# Reading an antibody interface on endoribonuclease YbeY

A helical phenylalanine, the second of an adjacent pair, was the landmark of this site on endoribonuclease YbeY from Burkholderiaceae. Around it lay more aromatic residues, a stretch of sheet and several charged side chains. The binder was an antibody Fv. Nothing was measured at the bench, and every structure and effect described here came from computational prediction.

Target sequence: MNKLPSIELQYASAALKNKVMSIASEKEIGQWAKKCFTNFGRITVRFINKAEAHDLNLFFRGFDKPSNVLTFPYHSKDEAIDADIVLCMPIVCLEAKVQGKSVKDHLAHLLIHGCLHAQGHDHMSKTQTKKMEALEIKLLASIGIGNPY

Starting Fv: VH: DVQLQESGPSLVKPSQTLSLTCSVTGDFIRKGAWSWIRKFPGNRLEYMGYVLSFGGATYNPSLKSRISITRDTSKNQYYLDLNSVTTEDTATYYCANVQLNYWGQGTLVTVSA VL: DIVLTQSPATLSVTPGNSVSLSCRASQSVDRSLHWYQQKSHESPRLLIKFASKSVSGIPSRFSGSGSGTDFTLSINSVETEDFGMYFCQQTFRGPFTFGGGTKLEIK

Modelled complex:
């Protein structure tokens, strides 16, 4: 019996796949996502360009700009994990450059962030923000990445 | 131009499954999200759910145990299955993109013994 | 579920006059409120998105306002082709819901 979700990786284009593979292996990305969960189920991680990210963010969140990561959970509390996580690679790369981070470290952080949202974590309050950030820091440390905050 | 067209039966018996197909032309369903909406007699609209081109579906909770929305990107089609129908499921069914700026023409489905 | 209440249920107007249609939400939907027109034997047509944003191909006599719980669709100088049903829809929180509609008819 699996205590961890299966991870499917999708790429909106061959160019995106090549870019992501130059940063991390599919095995690594899958392992980063699995560390976030203690239940079985299914997660899709999809890598996209700015146009697709913009369309999703505008409709589902009301913001007229591309987002770095979006999470679509389908499961309720205590159900098997079922969610889609969408990462905008141009924004990930730009943010890493602006923040002085490696693209790999920033990608790992945003994936973990999305995985925590898939489980109902949020940052709508000061208390929620501190709790979610503490979890992110612990998970990142477990894969050898320093505190991003 | 994006065009959507519903197809399927116009008459379904109670307790059966209502199955509809939406065929999309002028764009590819491998991007975006794609919806089913129905209009009951008396002009009441109900948003039934949507499917992401790359992932799962989100359903109106009132339909959750009975509804399935799926897609086949190779055929550029997406589908509605509604199980265990009753006469209360009689409606005009529309397919549309999630933004609801492209709609099919609608298909009347009557549930009757 | 978020309930959208549209008023009036029917609005009779002489062409050339201006009208306002109301949509009230049972809880805040921020600006995620959209307006649709449906004429007889046609599919709905998107008129206004996100409370007040214009839609390409829609005449400028249609405008929207409001946020939170109270929203208005305004039609300046109603034309004969404007008669039909008008629906509001919220996309702030699932399930997405529609109002009951306002019928705009010739006086």
């Amino acid at each position: 019996m699996n205590k961890l979700p299966s991870i499917e990786l999708q790429y909106a284009s061959a160019a995106l796949k090549n870019k992501v593979m130059s940063i991390a292996s599919e095995k690594e990305i899958g392992q980063w996502a699995k560390k976030c969960f203690t239940n079985f189920g299914r997660i899709t991680v999809r890598f996209i360009n700015k146009a697709e990210a913009h369309d999703l963010n505008l409709f589902f969140r009301g913001f007229d700009k591309p987002s770095n990561v979006l999470t679509f959970p389908y499961h309720s509390k205590d159900e098997a994990i079922d969610a889609d996580i969408v990462l905008c690679m141009p924004i990930v790369c730009l943010e890493a450059k602006v923040q002085g981070k490696s693209v790999k470290d920033h990608l790992a952080h945003l994936l973990i962030h999305g995985c925590l949202h898939a489980q109902g974590h949020d940052h709508m309050s000061k208390t929620q923000t501190k709790k979610m950030e503490a979890l992110e820091i612990k998970l990142l440390a477990s894969i050898g990445i320093g505190n991003p905050y | 131009d994006v065009q959507l067209q519903e197809s399927g039966p116009s008459l379904v018996k109670p307790s059966q499954t209502l199955s509809l197909t939406c065929s999309v032309t002028g764009d590819f369903i491998r991007k975006g999200a794609w919806s089913w909406i129905r209009k009951f007699p008396g002009n009441r609209l109900e948003y039934m759910g949507y499917v992401l081109s790359f992932g799962g579906a989100t359903y109106n909770p009132s339909l959750k145990s009975r509804i399935s929305i799926t897609r086949d990107t190779s055929k550029n089609q997406y589908y509605l299955d509604l199980n265990s129908v009753t006469t209360e499921d009689t409606a005009t069914y529309y397919c549309a993109n999630v933004q609801l700026n492209y709609w099919g023409q609608g298909t009347l489905v009557t549930v009757s013994a | 579920d978020i309930v959208l209440t549209q008023s009036p249920a029917t609005l009779s107007v002489t062409p050339g006059n201006s009208v306002s249609l109301s949509c009230r939400a049972s809880q805040s939907v921020d600006r995620s409120l959209h307006w649709y027109q449906q004429k007889s034997h046609e599919s709905p047509r998107l008129l206004i998105k996100f409370a007040s944003k214009s839609v390409s191909g829609i005449p400028s006599r249609f405008s929207g306002s409001g946020s939170g719980t109270d929203f208005t669709l305004s039609i300046n100088s109603v034309e004969t082709e404007d008669f039909g049903m008008y629906f509001c829809q919220q996309t702030f929180r699932g399930p997405f819901t529609f109002g009951g509609g306002t019928k705009l008819e010739i006086k």

HC and LC denote the binder's heavy and light chains, each numbered sequentially instead of by an antibody scheme. Each candidate was compared with the parent, meaning the best design at that point.

In the starting model, CDR-H3 and CDR-L3 gathered around target F59, while CDR-L2 rested against target L58. CDR-H2 reached from target F60 across to the sheet, and the framework residue HC K64 formed a salt bridge with target E79.

## CDR-H2 on the aromatic patch and the sheet

The first candidate carried HC Y50P, and predicted affinity fell sharply. The tyrosine had rested against target F60, whereas with proline the Fv could not be placed reliably on the target. Proline has no aromatic ring and no backbone NH, so it may have both removed a contact and disturbed the strand leading into the loop.

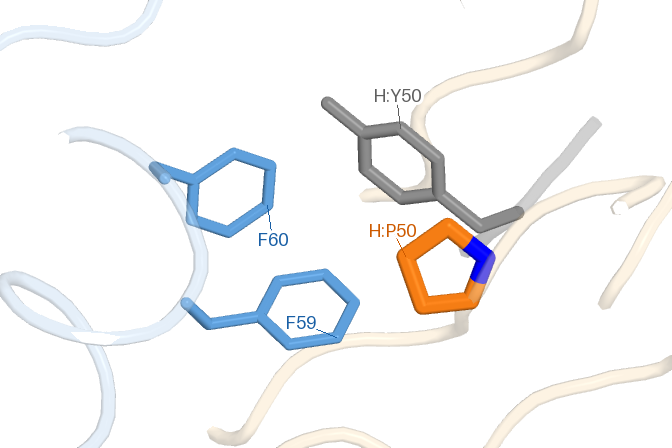
HC Y50P near target F59 and F60, with the old side chain in gray, the new one in orange and target residues in blue. In every panel, a dashed line is a polar contact in that particular model; the discussion ignores those that don't recur across predictions.

HC F54K was predicted to bind far worse. In the parent, the phenylalanine lay against target R46, L56, D84 and V86, and its backbone hydrogen-bonded to target Q10. The lysine candidate gave no trustworthy binding geometry. A flexible, charged chain was probably a poor substitute for a flat ring on this partly greasy surface, especially beside an arginine.

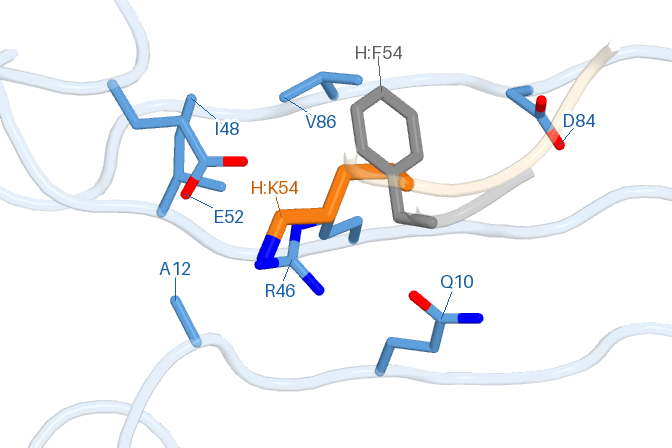
HC F54K laid onto the parent's pose, among target residues including Q10, R46, D84 and V86.

With HC L52Y, computed binding went down steeply. Leucine had fitted against target F60 and F72, and the arrangement of the complex became uncertain once tyrosine replaced it. An aromatic neighborhood does not always have room for another ring, and the longer, stiffer side chain may have crowded this one.

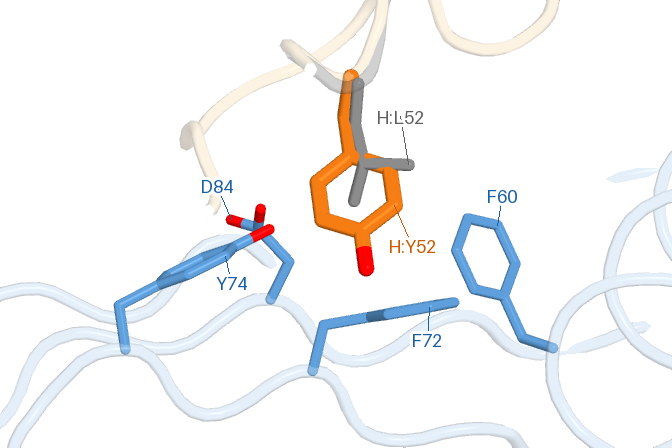
HC L52Y superimposed on the parent's pose, with target F60, F72, Y74 and D84.

## CDR-H2 beside target Y74 and F60

HC T58S raised predicted affinity and became part of the parent. Threonine had only grazed target Y74, whereas serine settled against it. The mutation kept the hydroxyl and removed a methyl group, so the smaller, unbranched residue plausibly allowed a closer approach to the ring.

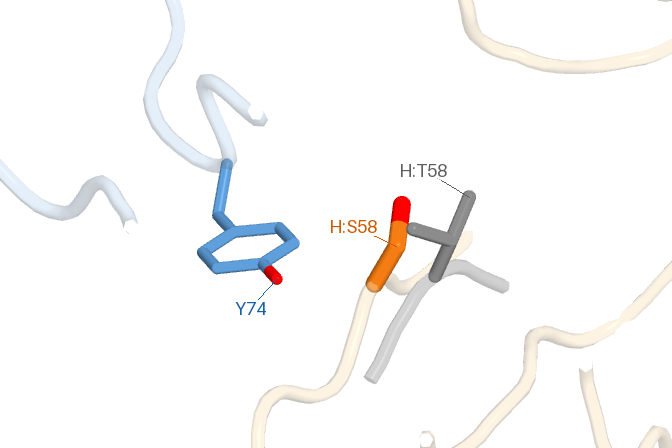
HC T58S beside target Y74.

The predicted effect of HC Y50R was strongly negative. The tyrosine's contact with target F60 gave way to a complex too uncertain to interpret. Arginine can stack on aromatic rings, but here that apparently did not make up for losing the tyrosine and bringing a charge into a hydrophobic patch.

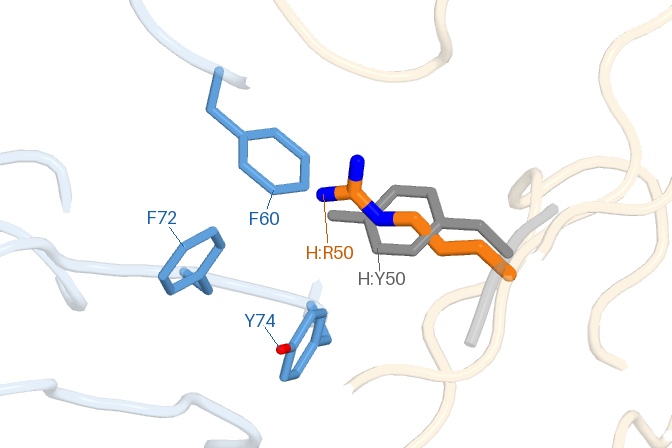
HC Y50R overlaid on the parent's pose, near target F60, F72 and Y74.

HC A57S was expected to hurt binding and was not kept. Alanine and serine both made only glancing contact with target Y74, so the contacts did not explain the loss.

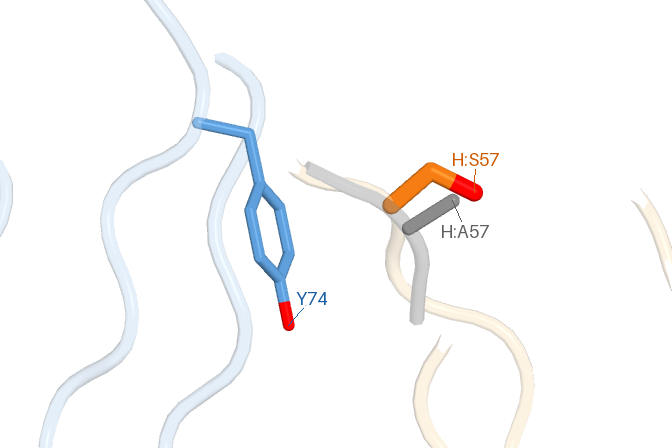
HC A57S with target Y74 alongside.

The HC Y50L candidate was predicted to bind much worse. Leucine kept the position hydrophobic, yet no dependable pose replaced the one in which tyrosine met target F60. Taken with the proline and arginine results, this suggested that the position needed the shape or reach of tyrosine, although the roles of its ring and hydroxyl were never separated.

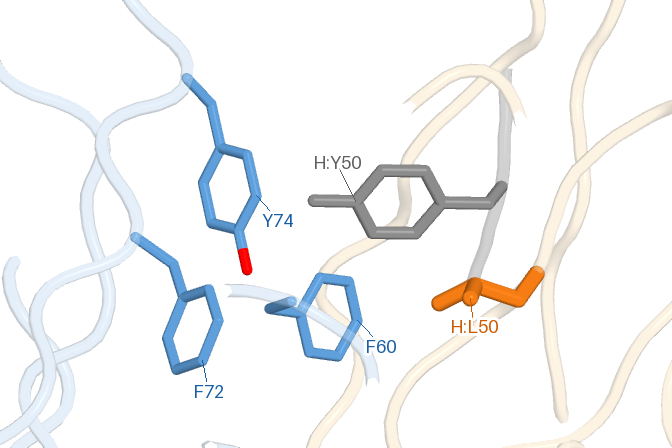
HC Y50L near target F60, F72 and Y74.

HC A57I left computed binding about level, and the parent kept its alanine. Either side chain merely brushed target Y74. Elsewhere, HC L52 gained contact with target Y74 and HC F54 with target F72, while HC Y50 lost its packing against target F60. Those shifts may have roughly cancelled.

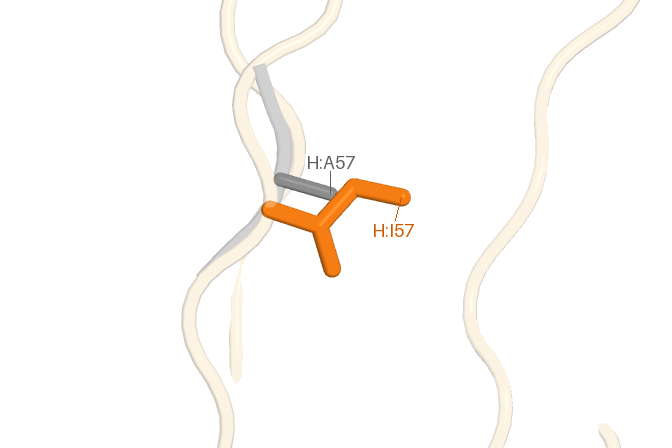
HC A57I, with no target residue near enough to be drawn.

Predicted affinity dropped a long way with HC G56D. The parent's glycine lightly touched target Y74 and D84, and in the starting model its backbone had hydrogen-bonded to D84. The aspartate candidate could not be positioned with any certainty. Repulsion between the two carboxylates was one possible cause, but the turn may also have needed glycine's small size or backbone freedom.

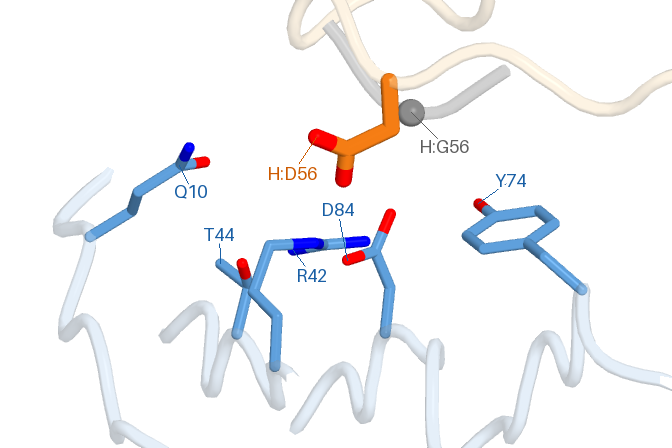
HC G56D laid onto the parent's pose, with nearby target residues including Q10, Y74 and D84.

## CDR-L3 and the tip of CDR-H2

LC G94T had a positive predicted effect and was carried forward. Neither glycine nor threonine held a consistent contact with the target, and HC F54 lost its contact with target L56, so the interface offered no clear reason for the gain. Threonine might have restrained CDR-L3 in a useful shape, but that remained conjecture.

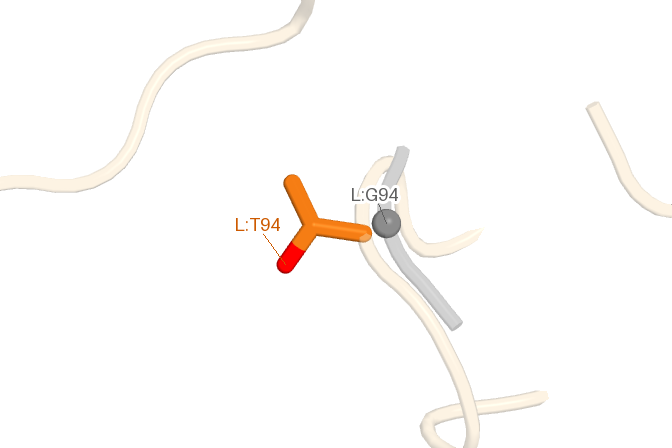
LC G94T, with no target residue within drawing range.

HC G56F sent computed binding far down. Where glycine had skimmed target Y74 and D84, phenylalanine yielded no credible docked arrangement. An acidic residue and a neutral aromatic one had now fared alike, which made limited room or a glycine-dependent turn a better explanation than charge alone.

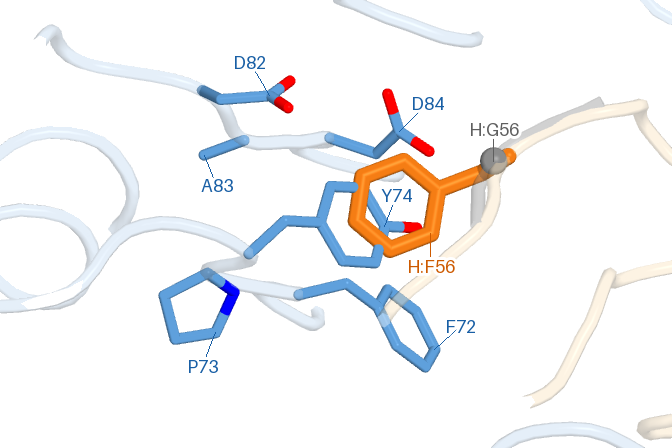
HC G56F superimposed on the parent's pose, near target residues including F72, Y74 and D84.

The candidate with HC S53Y was predicted to bind better and became the parent. Serine had made no lasting target contact, while tyrosine lay against target E52 and L56 and hydrogen-bonded to E52. It likely suited this helix face because its ring could cover nonpolar atoms while its hydroxyl offered a partner for the acid. The gain came even though HC K31 stopped packing against target D55.

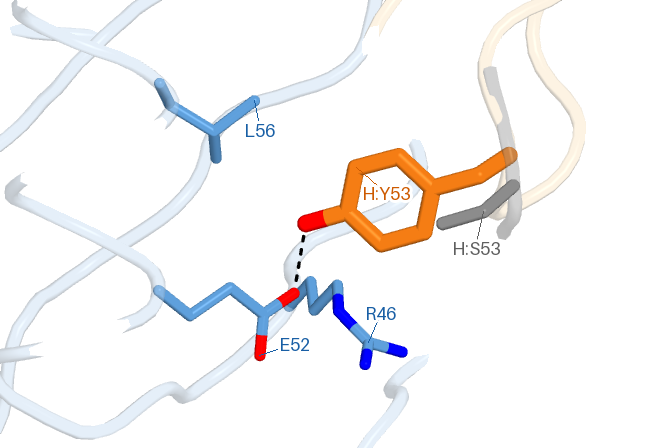
HC S53Y with target R46, E52 and L56.

## The edges at target G62 and Y74

Computed binding went up with LC K53Q, and the mutation was retained. Both lysine and glutamine hydrogen-bonded to the backbone of target G62, so no new contact accounted for the difference. A neutral amide may have been cheaper to pull out of water, or more comfortable than a positive charge in the vicinity of target R61.

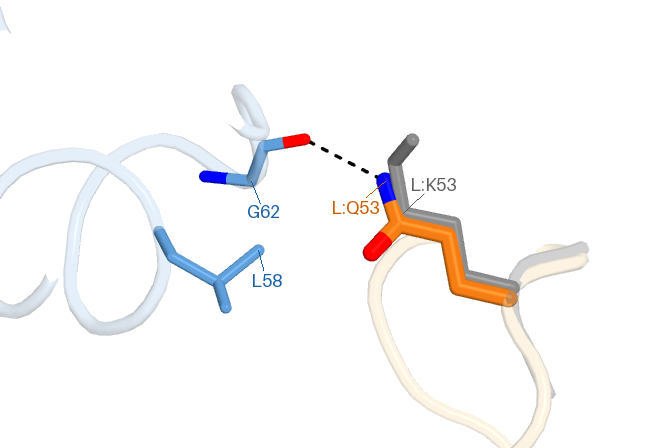
LC K53Q next to target L58 and G62.

HC A57R made essentially no difference to predicted affinity, leaving the parent as it was. Arginine, like alanine, had only marginal contact with target Y74. Tolerance of both isoleucine and arginine suggested a side chain pointing away from the target, though that left the loss with serine unexplained.

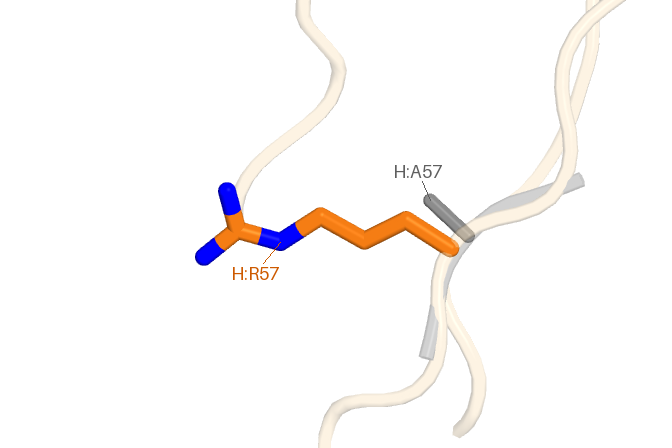
HC A57R, with no target residue close enough to appear.

## The whole interface

The best design combined HC T58S/S53Y with LC G94T/K53Q and was predicted to bind far better than the starting Fv.

Final Fv: VH: DVQLQESGPSLVKPSQTLSLTCSVTGDFIRKGAWSWIRKFPGNRLEYMGYVLYFGGASYNPSLKSRISITRDTSKNQYYLDLNSVTTEDTATYYCANVQLNYWGQGTLVTVSA VL: DIVLTQSPATLSVTPGNSVSLSCRASQSVDRSLHWYQQKSHESPRLLIKFASQSVSGIPSRFSGSGSGTDFTLSINSVETEDFGMYFCQQTFRTPFTFGGGTKLEIK

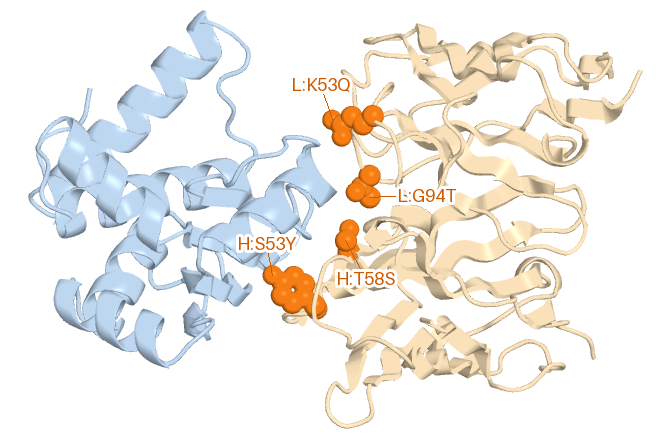
The whole final complex, with the target in pale blue, the binder in pale orange and the side chains of HC T58S/S53Y and LC G94T/K53Q as orange spheres.

This interface was modelled with confidence. Target F60 was surrounded by HC A33, Y50, L52 and Q99 together with LC F50, while target F59 met HC Q99, HC L100 and LC F50. Salt bridges joined HC K31 to target D55 and HC K64 to target E79, although neither lysine was tested by mutation.

At the core, the predictions favored keeping tyrosine at HC 50 against target F60, leucine at HC 52 against target F60 and F72, phenylalanine at HC 54 over the sheet, and glycine at HC 56 beside target D84. Around that core they favored a large hydrogen-bonding aromatic at HC 53, a small serine at HC 58 and a neutral amide at LC 53. They also preferred threonine to glycine at LC 94, for no visible reason.

The changes to avoid, by the same predictions, were proline, arginine or leucine at HC 50, a bulky tyrosine at HC 52, lysine at HC 54, and an acidic or aromatic side chain at HC 56. None of the replacements tried at HC 57 improved on alanine. Overall, the models favored an intact hydrophobic CDR-H2 core, with size and polarity tuned at its margins.